Substitutions in a minibinder against Streptomyces metallopeptidase toxin 4

Target sequence: MNLTVEVAQLFGRREIVRQVKRLAPLAAREITYTVPGRLAEVRIVVTGPKALPGLIVEAETALLDGEPSRSHASRELRETRQLARTAQARAVPTPEGGAVLLVNAMEHRTTHEVAVTLVHELTHAAQFTRRGVLERIVGDRNDAYGLRRQRPREAREYLREVEEHEREAYEAEYLADRIA

Starting binder sequence: DRRRWYFDDLQSLLVRLLRRVAPARGEPFDVDDFDPEDLSPRALRRLLARLGFDVDEYLEDLFPR

Here is the predicted structure of the unmutated complex.
Amino acid sequence: MNLTVEVAQLFGRREIVRQVKRLAPLAAREITYTVPGRLAEVRIVVTGPKALPGLIVEAETALLDGEPSRSHASRELRETRQLARTAQARAVPTPEGGAVLLVNAMEHRTTHEVAVTLVHELTHAAQFTRRGVLERIVGDRNDAYGLRRQRPREAREYLREVEEHEREAYEAEYLADRIA
Amino acid sequence: DRRRWYFDDLQSLLVRLLRRVAPARGEPFDVDDFDPEDLSPRALRRLLARLGFDVDEYLEDLFPR
Repeated sequence: MNLTVEVAQLFGRREIVRQVKRLAPLAAREITYTVPGRLAEVRIVVTGPKALPGLIVEAETALLDGEPSRSHASRELRETRQLARTAQARAVPTPEGGAVLLVNAMEHRTTHEVAVTLVHELTHAAQFTRRGVLERIVGDRNDAYGLRRQRPREAREYLREVEEHEREAYEAEYLADRIA
Repeated sequence: DRRRWYFDDLQSLLVRLLRRVAPARGEPFDVDDFDPEDLSPRALRRLLARLGFDVDEYLEDLFPR
């Protein structure tokens, strides 16, 4: 497992960045021992609200079958800007089965909040390695960007899976108490 | 406690479903018209329900018998 932490387009918040760097390997250890799946390559990017939407879209476009139209790309960026305005983080798989974890430093005030976010998003990183999950996420992202419409059965299956995966990530947050 | 908020695929999927359904109900959806708290999964499900849409029934309506 390769775990890296980098900073992108962030001014200030040095204490939060320090806690992400310190807690990331500790959180990864807890996830490895507790959550089904494994951690492949994980890239954690600590950033701010201004850069976060563009970084999300950049990571998502790496999953697409081709270049989205300008109108689809613009709409996805606009929706991502709105959905991410006060978001603490976002996990996006890579085509190779790893993860990009994008952390909004401006939405964290305490060490414990950082620990909770890392546990939550690393749970998703483990989920991305489970059989069939990456393929379904890729299918959903291609549908969102207008490259290939999901079949209704695929969409229903994905909706149920996402709900279960989010429930699992929230349930794993107790592991944050072991590291912070 | 501060409300925890993560951007996840559930929100993205619900927004996309809402965007596809709302015009047929005469109420086009624009995500820019909503505050961030109106875009939580719970809030998005409530909006879909107010438009007379159940997510599971929507998926069935894509396969007419």

All structures and outcomes described here are computed predictions, and none has been checked by experiment.

Trial 1. Methionine in place of Asp9 and leucine in place of Val15, both in the binder's first helix, gave a predicted gain. Asp9 had paired with the target's Arg90 and hydrogen-bonded to Tyr158, but lay near the acidic Glu60 and Asp140. Met9 gave up both the bonds and the possible repulsion, resting against Arg141 and Val162. Leu15 kept valine's partners, target Glu79 and Leu83, which its longer side chain may have reached more comfortably. This design became the parent.

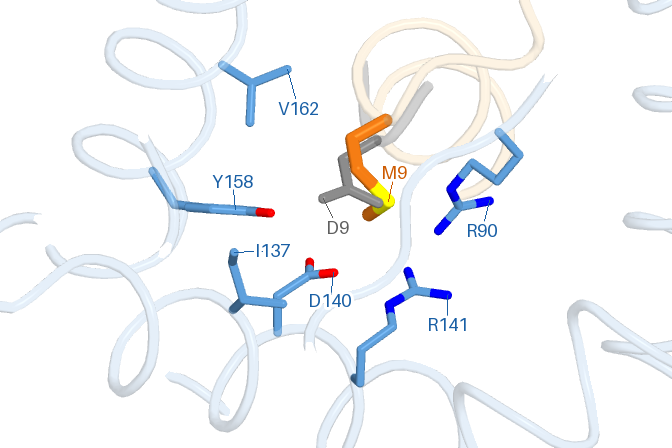
Methionine in place of Asp9 near target Arg90, Arg141, Tyr158 and Val162, with the old side chain gray, the new one orange and target residues blue. The close-ups each come from a single predicted structure, whose polar contacts are dashed; the text follows the consensus of the predictions, so the two can differ.

Trial 2. Tryptophan in place of Arg19, in the first helix, produced a large predicted loss. The arginine had formed salt bridges with the target's Glu76 and Glu79, despite having Arg75 nearby. The variant could not be placed reliably, plausibly because a bulky, neutral ring cannot pair with those carboxylates. The parent was kept.

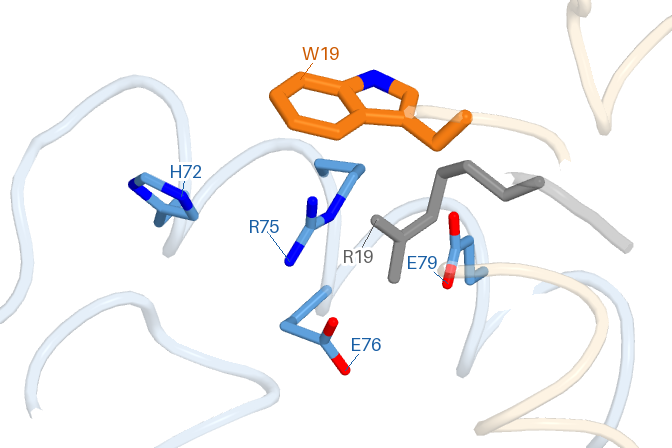
Tryptophan in place of Arg19, with target Arg75, Glu76 and Glu79.

Trial 3. With aspartate back in place of Met9, the design was level with the parent by the score. Asp9 recovered its bonds to target Arg90 and Tyr158, along with its acidic neighbors, so the polar and nonpolar options appeared to balance. Since Leu15 was still present, it probably accounted for the gain in trial 1. Met9 stayed.

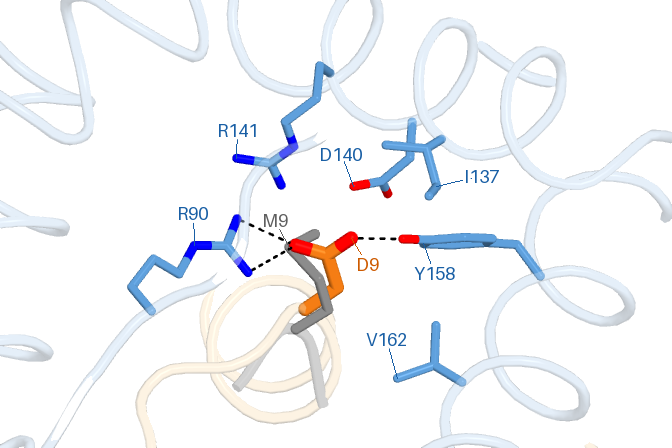
Aspartate in place of Met9, with target Arg90, Asp140, Tyr158 and Val162.

Trial 4. A variant with asparagine in place of Trp5, methionine in place of Leu13 and glycine in place of Asp61 was superior by the score. In the binder's N-terminal loop, Asn5 preserved the backbone pairing with target Gln88 and added hydrogen bonds to that residue and Thr86. In the first helix, the flexible Met13 kept leucine's contacts with target Tyr158, Leu159 and Val162 and also reached Asp140. Position 61 only grazed the target's Arg156 before and after. No single substitution could be credited, and all three were carried forward.

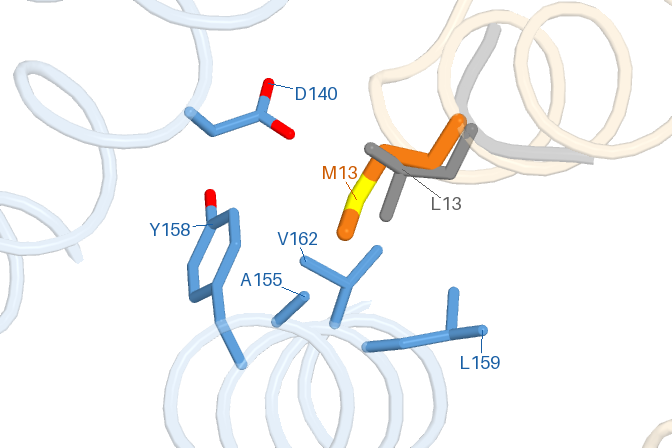
Methionine in place of Leu13, with target Asp140, Tyr158, Leu159 and Val162.

Trial 5. Isoleucine in place of Leu15, together with glutamine in place of Arg16, led to a large predicted loss. In the parent, Leu15 lay against target Glu79 and Leu83, while Arg16 held Asp140 through a salt bridge and a hydrogen bond to its backbone. Glutamine lacks the charge for that bridge, and isoleucine, branched near the backbone like the original valine, suits a helix less well than leucine. Either might explain why no dependable pose emerged, and both were discarded.

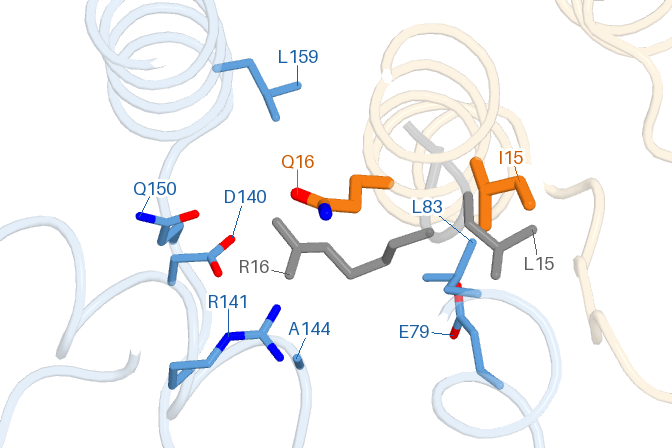
Isoleucine in place of Leu15 and glutamine in place of Arg16, with target Glu79, Leu83, Asp140 and Arg141.

Trial 6. Valine in place of Tyr58, in the third helix, was inferior by the score. The tyrosine had leaned on the target's Arg156 and Leu159, whereas the shorter valine found no lasting contact. The binder shifted: its Tyr6 met target His124, Phe128 and Val162, and its Asn5 lost the backbone pairing with Gln88. The ring had probably helped hold the whole binder in position, and Tyr58 was retained.

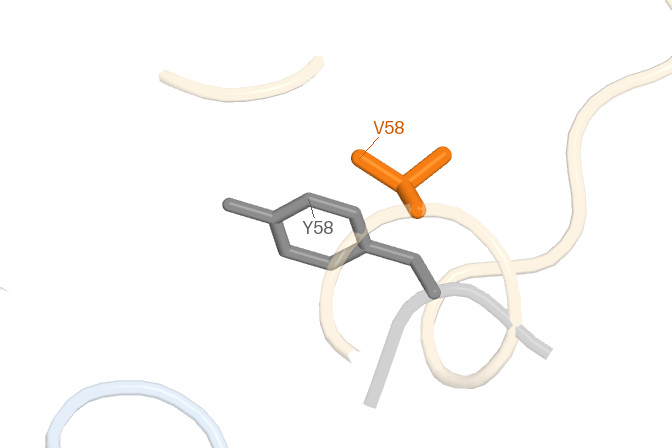
Valine in place of Tyr58, with the old binder laid onto the new pose and no target residue close enough to draw.

Trial 7. Valine in place of Phe7, serine in place of Asp8 and serine in place of Gln11 together yielded a predicted gain. Val7, in the N-terminal loop, kept the backbone pairing with target Ala89 and contacts with Ile56, Leu83, Ala84 and Arg90. It lost Thr80 but gained Ala87 and a backbone hydrogen bond to Arg90. Ser8 removed a negative charge beside the target's Glu166, plausibly easing repulsion, while Ser11 largely withdrew from Leu83. Their separate contributions were unresolved, and all three entered the parent.

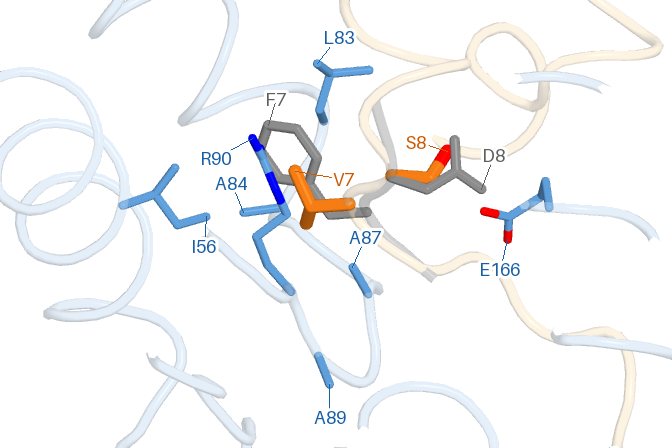
Valine in place of Phe7 and serine in place of Asp8, with target Ile56, Leu83, Ala89, Arg90 and Glu166.

Trial 8. Phenylalanine in place of Ser11, serine in place of Asp32 and aspartate in place of Tyr58 made the design far inferior by the score. No trustworthy pose was found. Ser11 had scarcely reached target Leu83, but the binder's loop residue Asp32 had bonded to Arg78 and Gln82, and Tyr58 had covered Arg156 and Leu159. Losing the ring again fitted trial 6, although the missing salt bridge or new bulk at position 11 could also have mattered. None was kept.

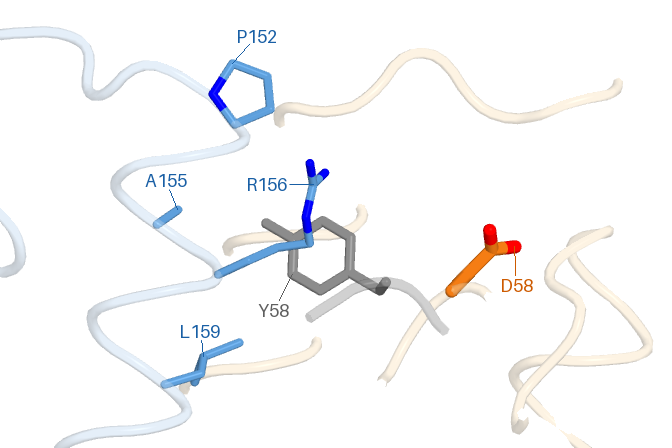
Aspartate in place of Tyr58, with target Pro152, Ala155, Arg156 and Leu159.

Trial 9. Isoleucine in place of Ser12, in the first helix, brought a predicted gain. Serine had hydrogen-bonded to the target's Arg141, whereas isoleucine settled against Leu83, joining the binder's Val7, Leu15 and Leu39 around it. Nonpolar packing there apparently outweighed that bond and small losses elsewhere, including the hydrogen bond from binder Arg16 to the backbone of target Asp140. Ile12 was carried forward.

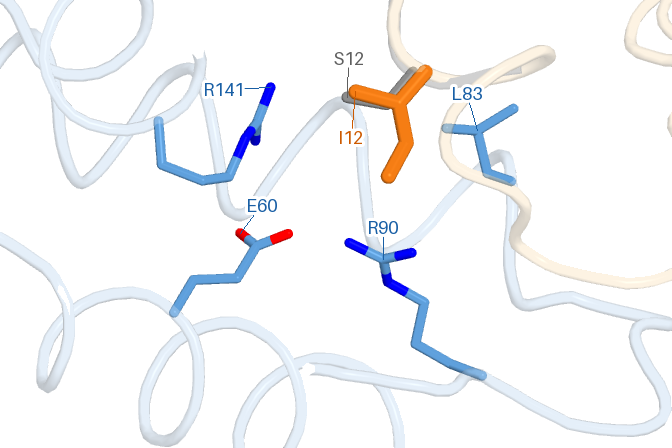
Isoleucine in place of Ser12, with target Glu60, Leu83, Arg90 and Arg141.

Trial 10. A large predicted loss followed from methionine in place of Asn5, tyrosine in place of Val7 and glutamate in place of Tyr58. Asn5 and Val7 had paired with the backbone of target Gln88 and Ala89, and the variant had no reliable pose. Size alone was a weak explanation at positions 5 and 7, which had earlier held tryptophan and phenylalanine. Tyrosine's hydroxyl might have suited the mostly nonpolar site at position 7 poorly, and removing Tyr58 was again suspect. The parent stood.

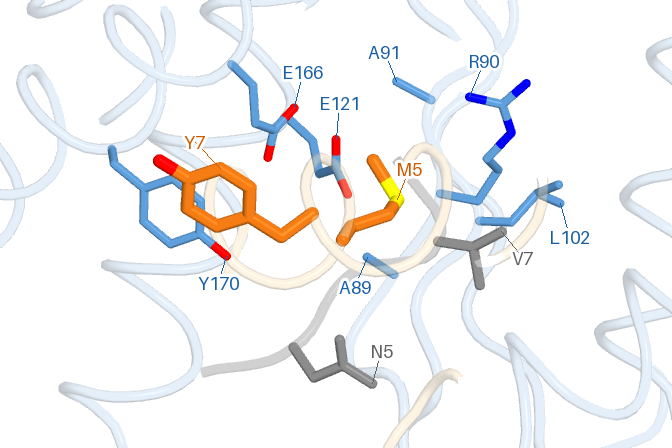
Tyrosine in place of Val7 and methionine in place of Asn5, laid onto the parent's pose, with target Ala89, Arg90, Glu121 and Tyr170.

Trial 11. The combination of arginine in place of Met9, methionine in place of Arg19 and aspartate in place of Leu59 was far inferior by the score. It could not be positioned with confidence. Met19 could not replace the salt bridges to target Glu76 and Glu79, echoing trial 2. Arg9 may also have been repelled by the target's Arg90 and Arg141, and Asp59 put a charge where leucine had touched target Leu159 and Arg160. The cause was not isolated, and all three were dropped.

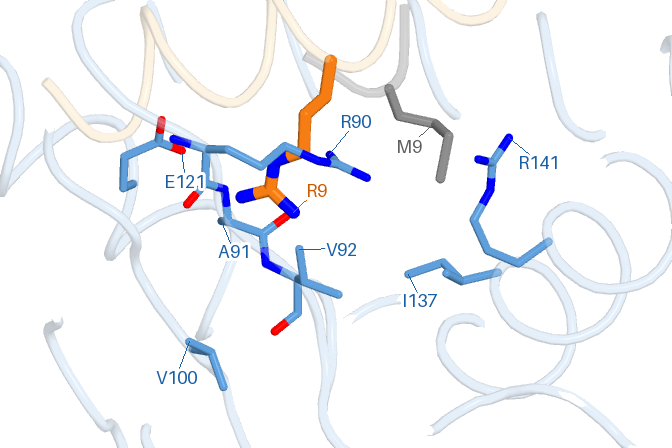
Arginine in place of Met9, laid onto the parent's pose, with target Arg90, Glu121, Ile137 and Arg141.

Trial 12. Proline in place of Arg4, in the N-terminal loop, made essentially no predicted difference. Arginine's hydrogen bonds to target Glu113 and Thr117 disappeared, as did its contact with Gln88. Proline still touched Val116 and gained a backbone hydrogen bond to Tyr170, which may have compensated. The parent kept Arg4.

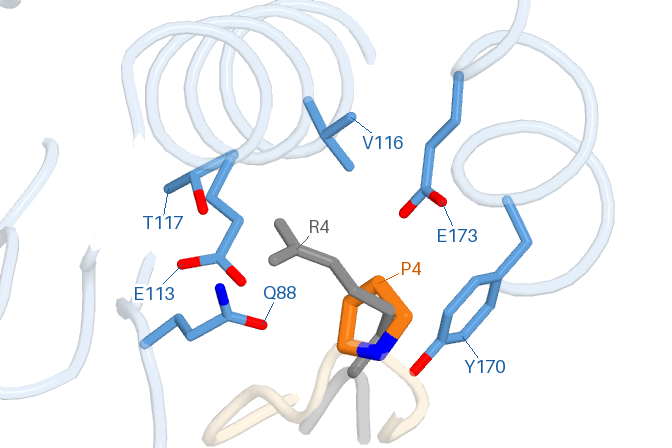
Proline in place of Arg4, with target Gln88, Glu113, Val116, Thr117 and Tyr170.

Trial 13. Alanine in place of Leu59, in the third helix, resulted in a large predicted loss. Leucine had rested on target Leu159 and Arg160, with a backbone hydrogen bond to the latter. Alanine offers less nonpolar surface, but without a credible pose the cause remained uncertain. Leu59 stayed.

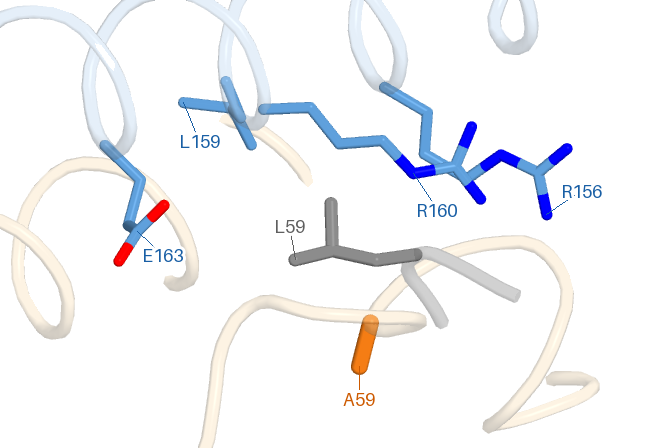
Alanine in place of Leu59, with target Arg156, Leu159, Arg160 and Glu163.

Trial 14. Tryptophan in place of Asn5, arginine in place of Phe29 and aspartate in place of Gly61 proved far inferior by the score. The model found no convincing pose. Asn5 had hydrogen-bonded to target Gln88, while the binder's loop residues Phe29 and Gly61 only brushed the target's Glu79 and Arg156, respectively. Trp5 and Asp61 had been tolerated earlier, so Arg29 may have disturbed the binder's own fold, though the contacts did not settle this. The parent was unchanged.

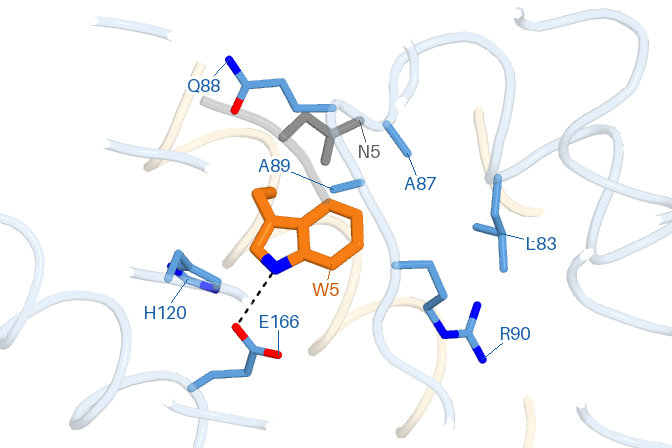
Tryptophan in place of Asn5, with target Leu83, Ala87, Gln88 and Ala89.

Trial 15. Proline in place of Arg4 combined with alanine in place of Leu59 roughly matched the parent by the score. Pro4 again traded arginine's hydrogen bonds for one to target Tyr170. Ala59 lost the target's Leu159 but kept its contact and backbone bond with Arg160. The contacts did not explain why alanine was tolerated here and not alone, so trial 13 was no proof that Leu59 was essential. Neither substitution was adopted.

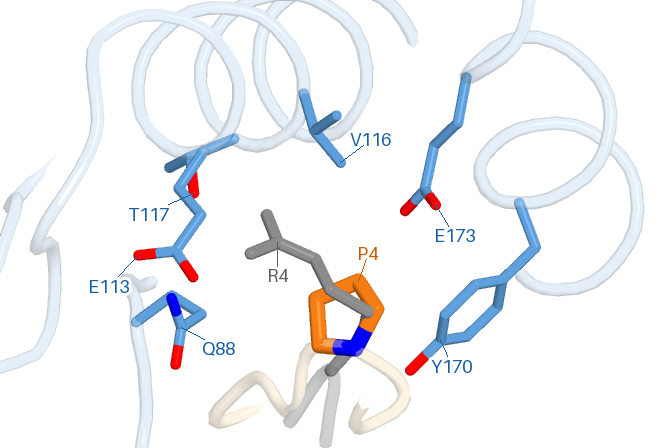
Proline in place of Arg4, with target Gln88, Val116, Thr117 and Tyr170.

The best design overall came from trial 9 and was far superior to the start by the score, with a confidently predicted interface. It carried the new residues Asn5, Val7, Ser8, Met9, Ser11, Ile12, Met13, Leu15 and Gly61.

Final binder sequence: DRRRNYVSMLSIMLLRLLRRVAPARGEPFDVDDFDPEDLSPRALRRLLARLGFDVDEYLEGLFPR

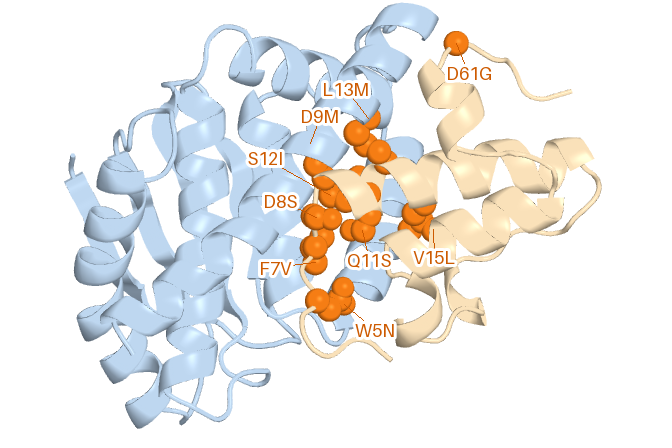
The whole final complex, with the target pale blue, the binder pale orange and side chains that differ from the start as orange spheres.

Against this target, the predictions favor a binder loop whose positions 5 and 7 pair with the backbone of target Gln88 and Ala89, with the binder's Tyr6, never varied, lying between His120 and Tyr170. They favor nonpolar side chains around target Leu83, best supported for binder Ile12 and Leu15. On the target helix bearing Arg156, Tyr158, Leu159 and Val162, they favor tyrosine at binder position 58 and, less certainly, methionine at 13 and leucine at 59.

The preferred charges complement the target's: binder Arg19 for Glu76 and Glu79 and, on evidence from combined substitutions only, Arg16 for Asp140, Asp32 for Arg78 and a neutral position 8 beside Glu166. Binder position 4 accepted arginine or proline, and position 9 methionine or aspartate. The changes most consistently tied to predicted losses, and so the ones to avoid, were removing the binder's positive charge at 19 and its aromatic ring at 58.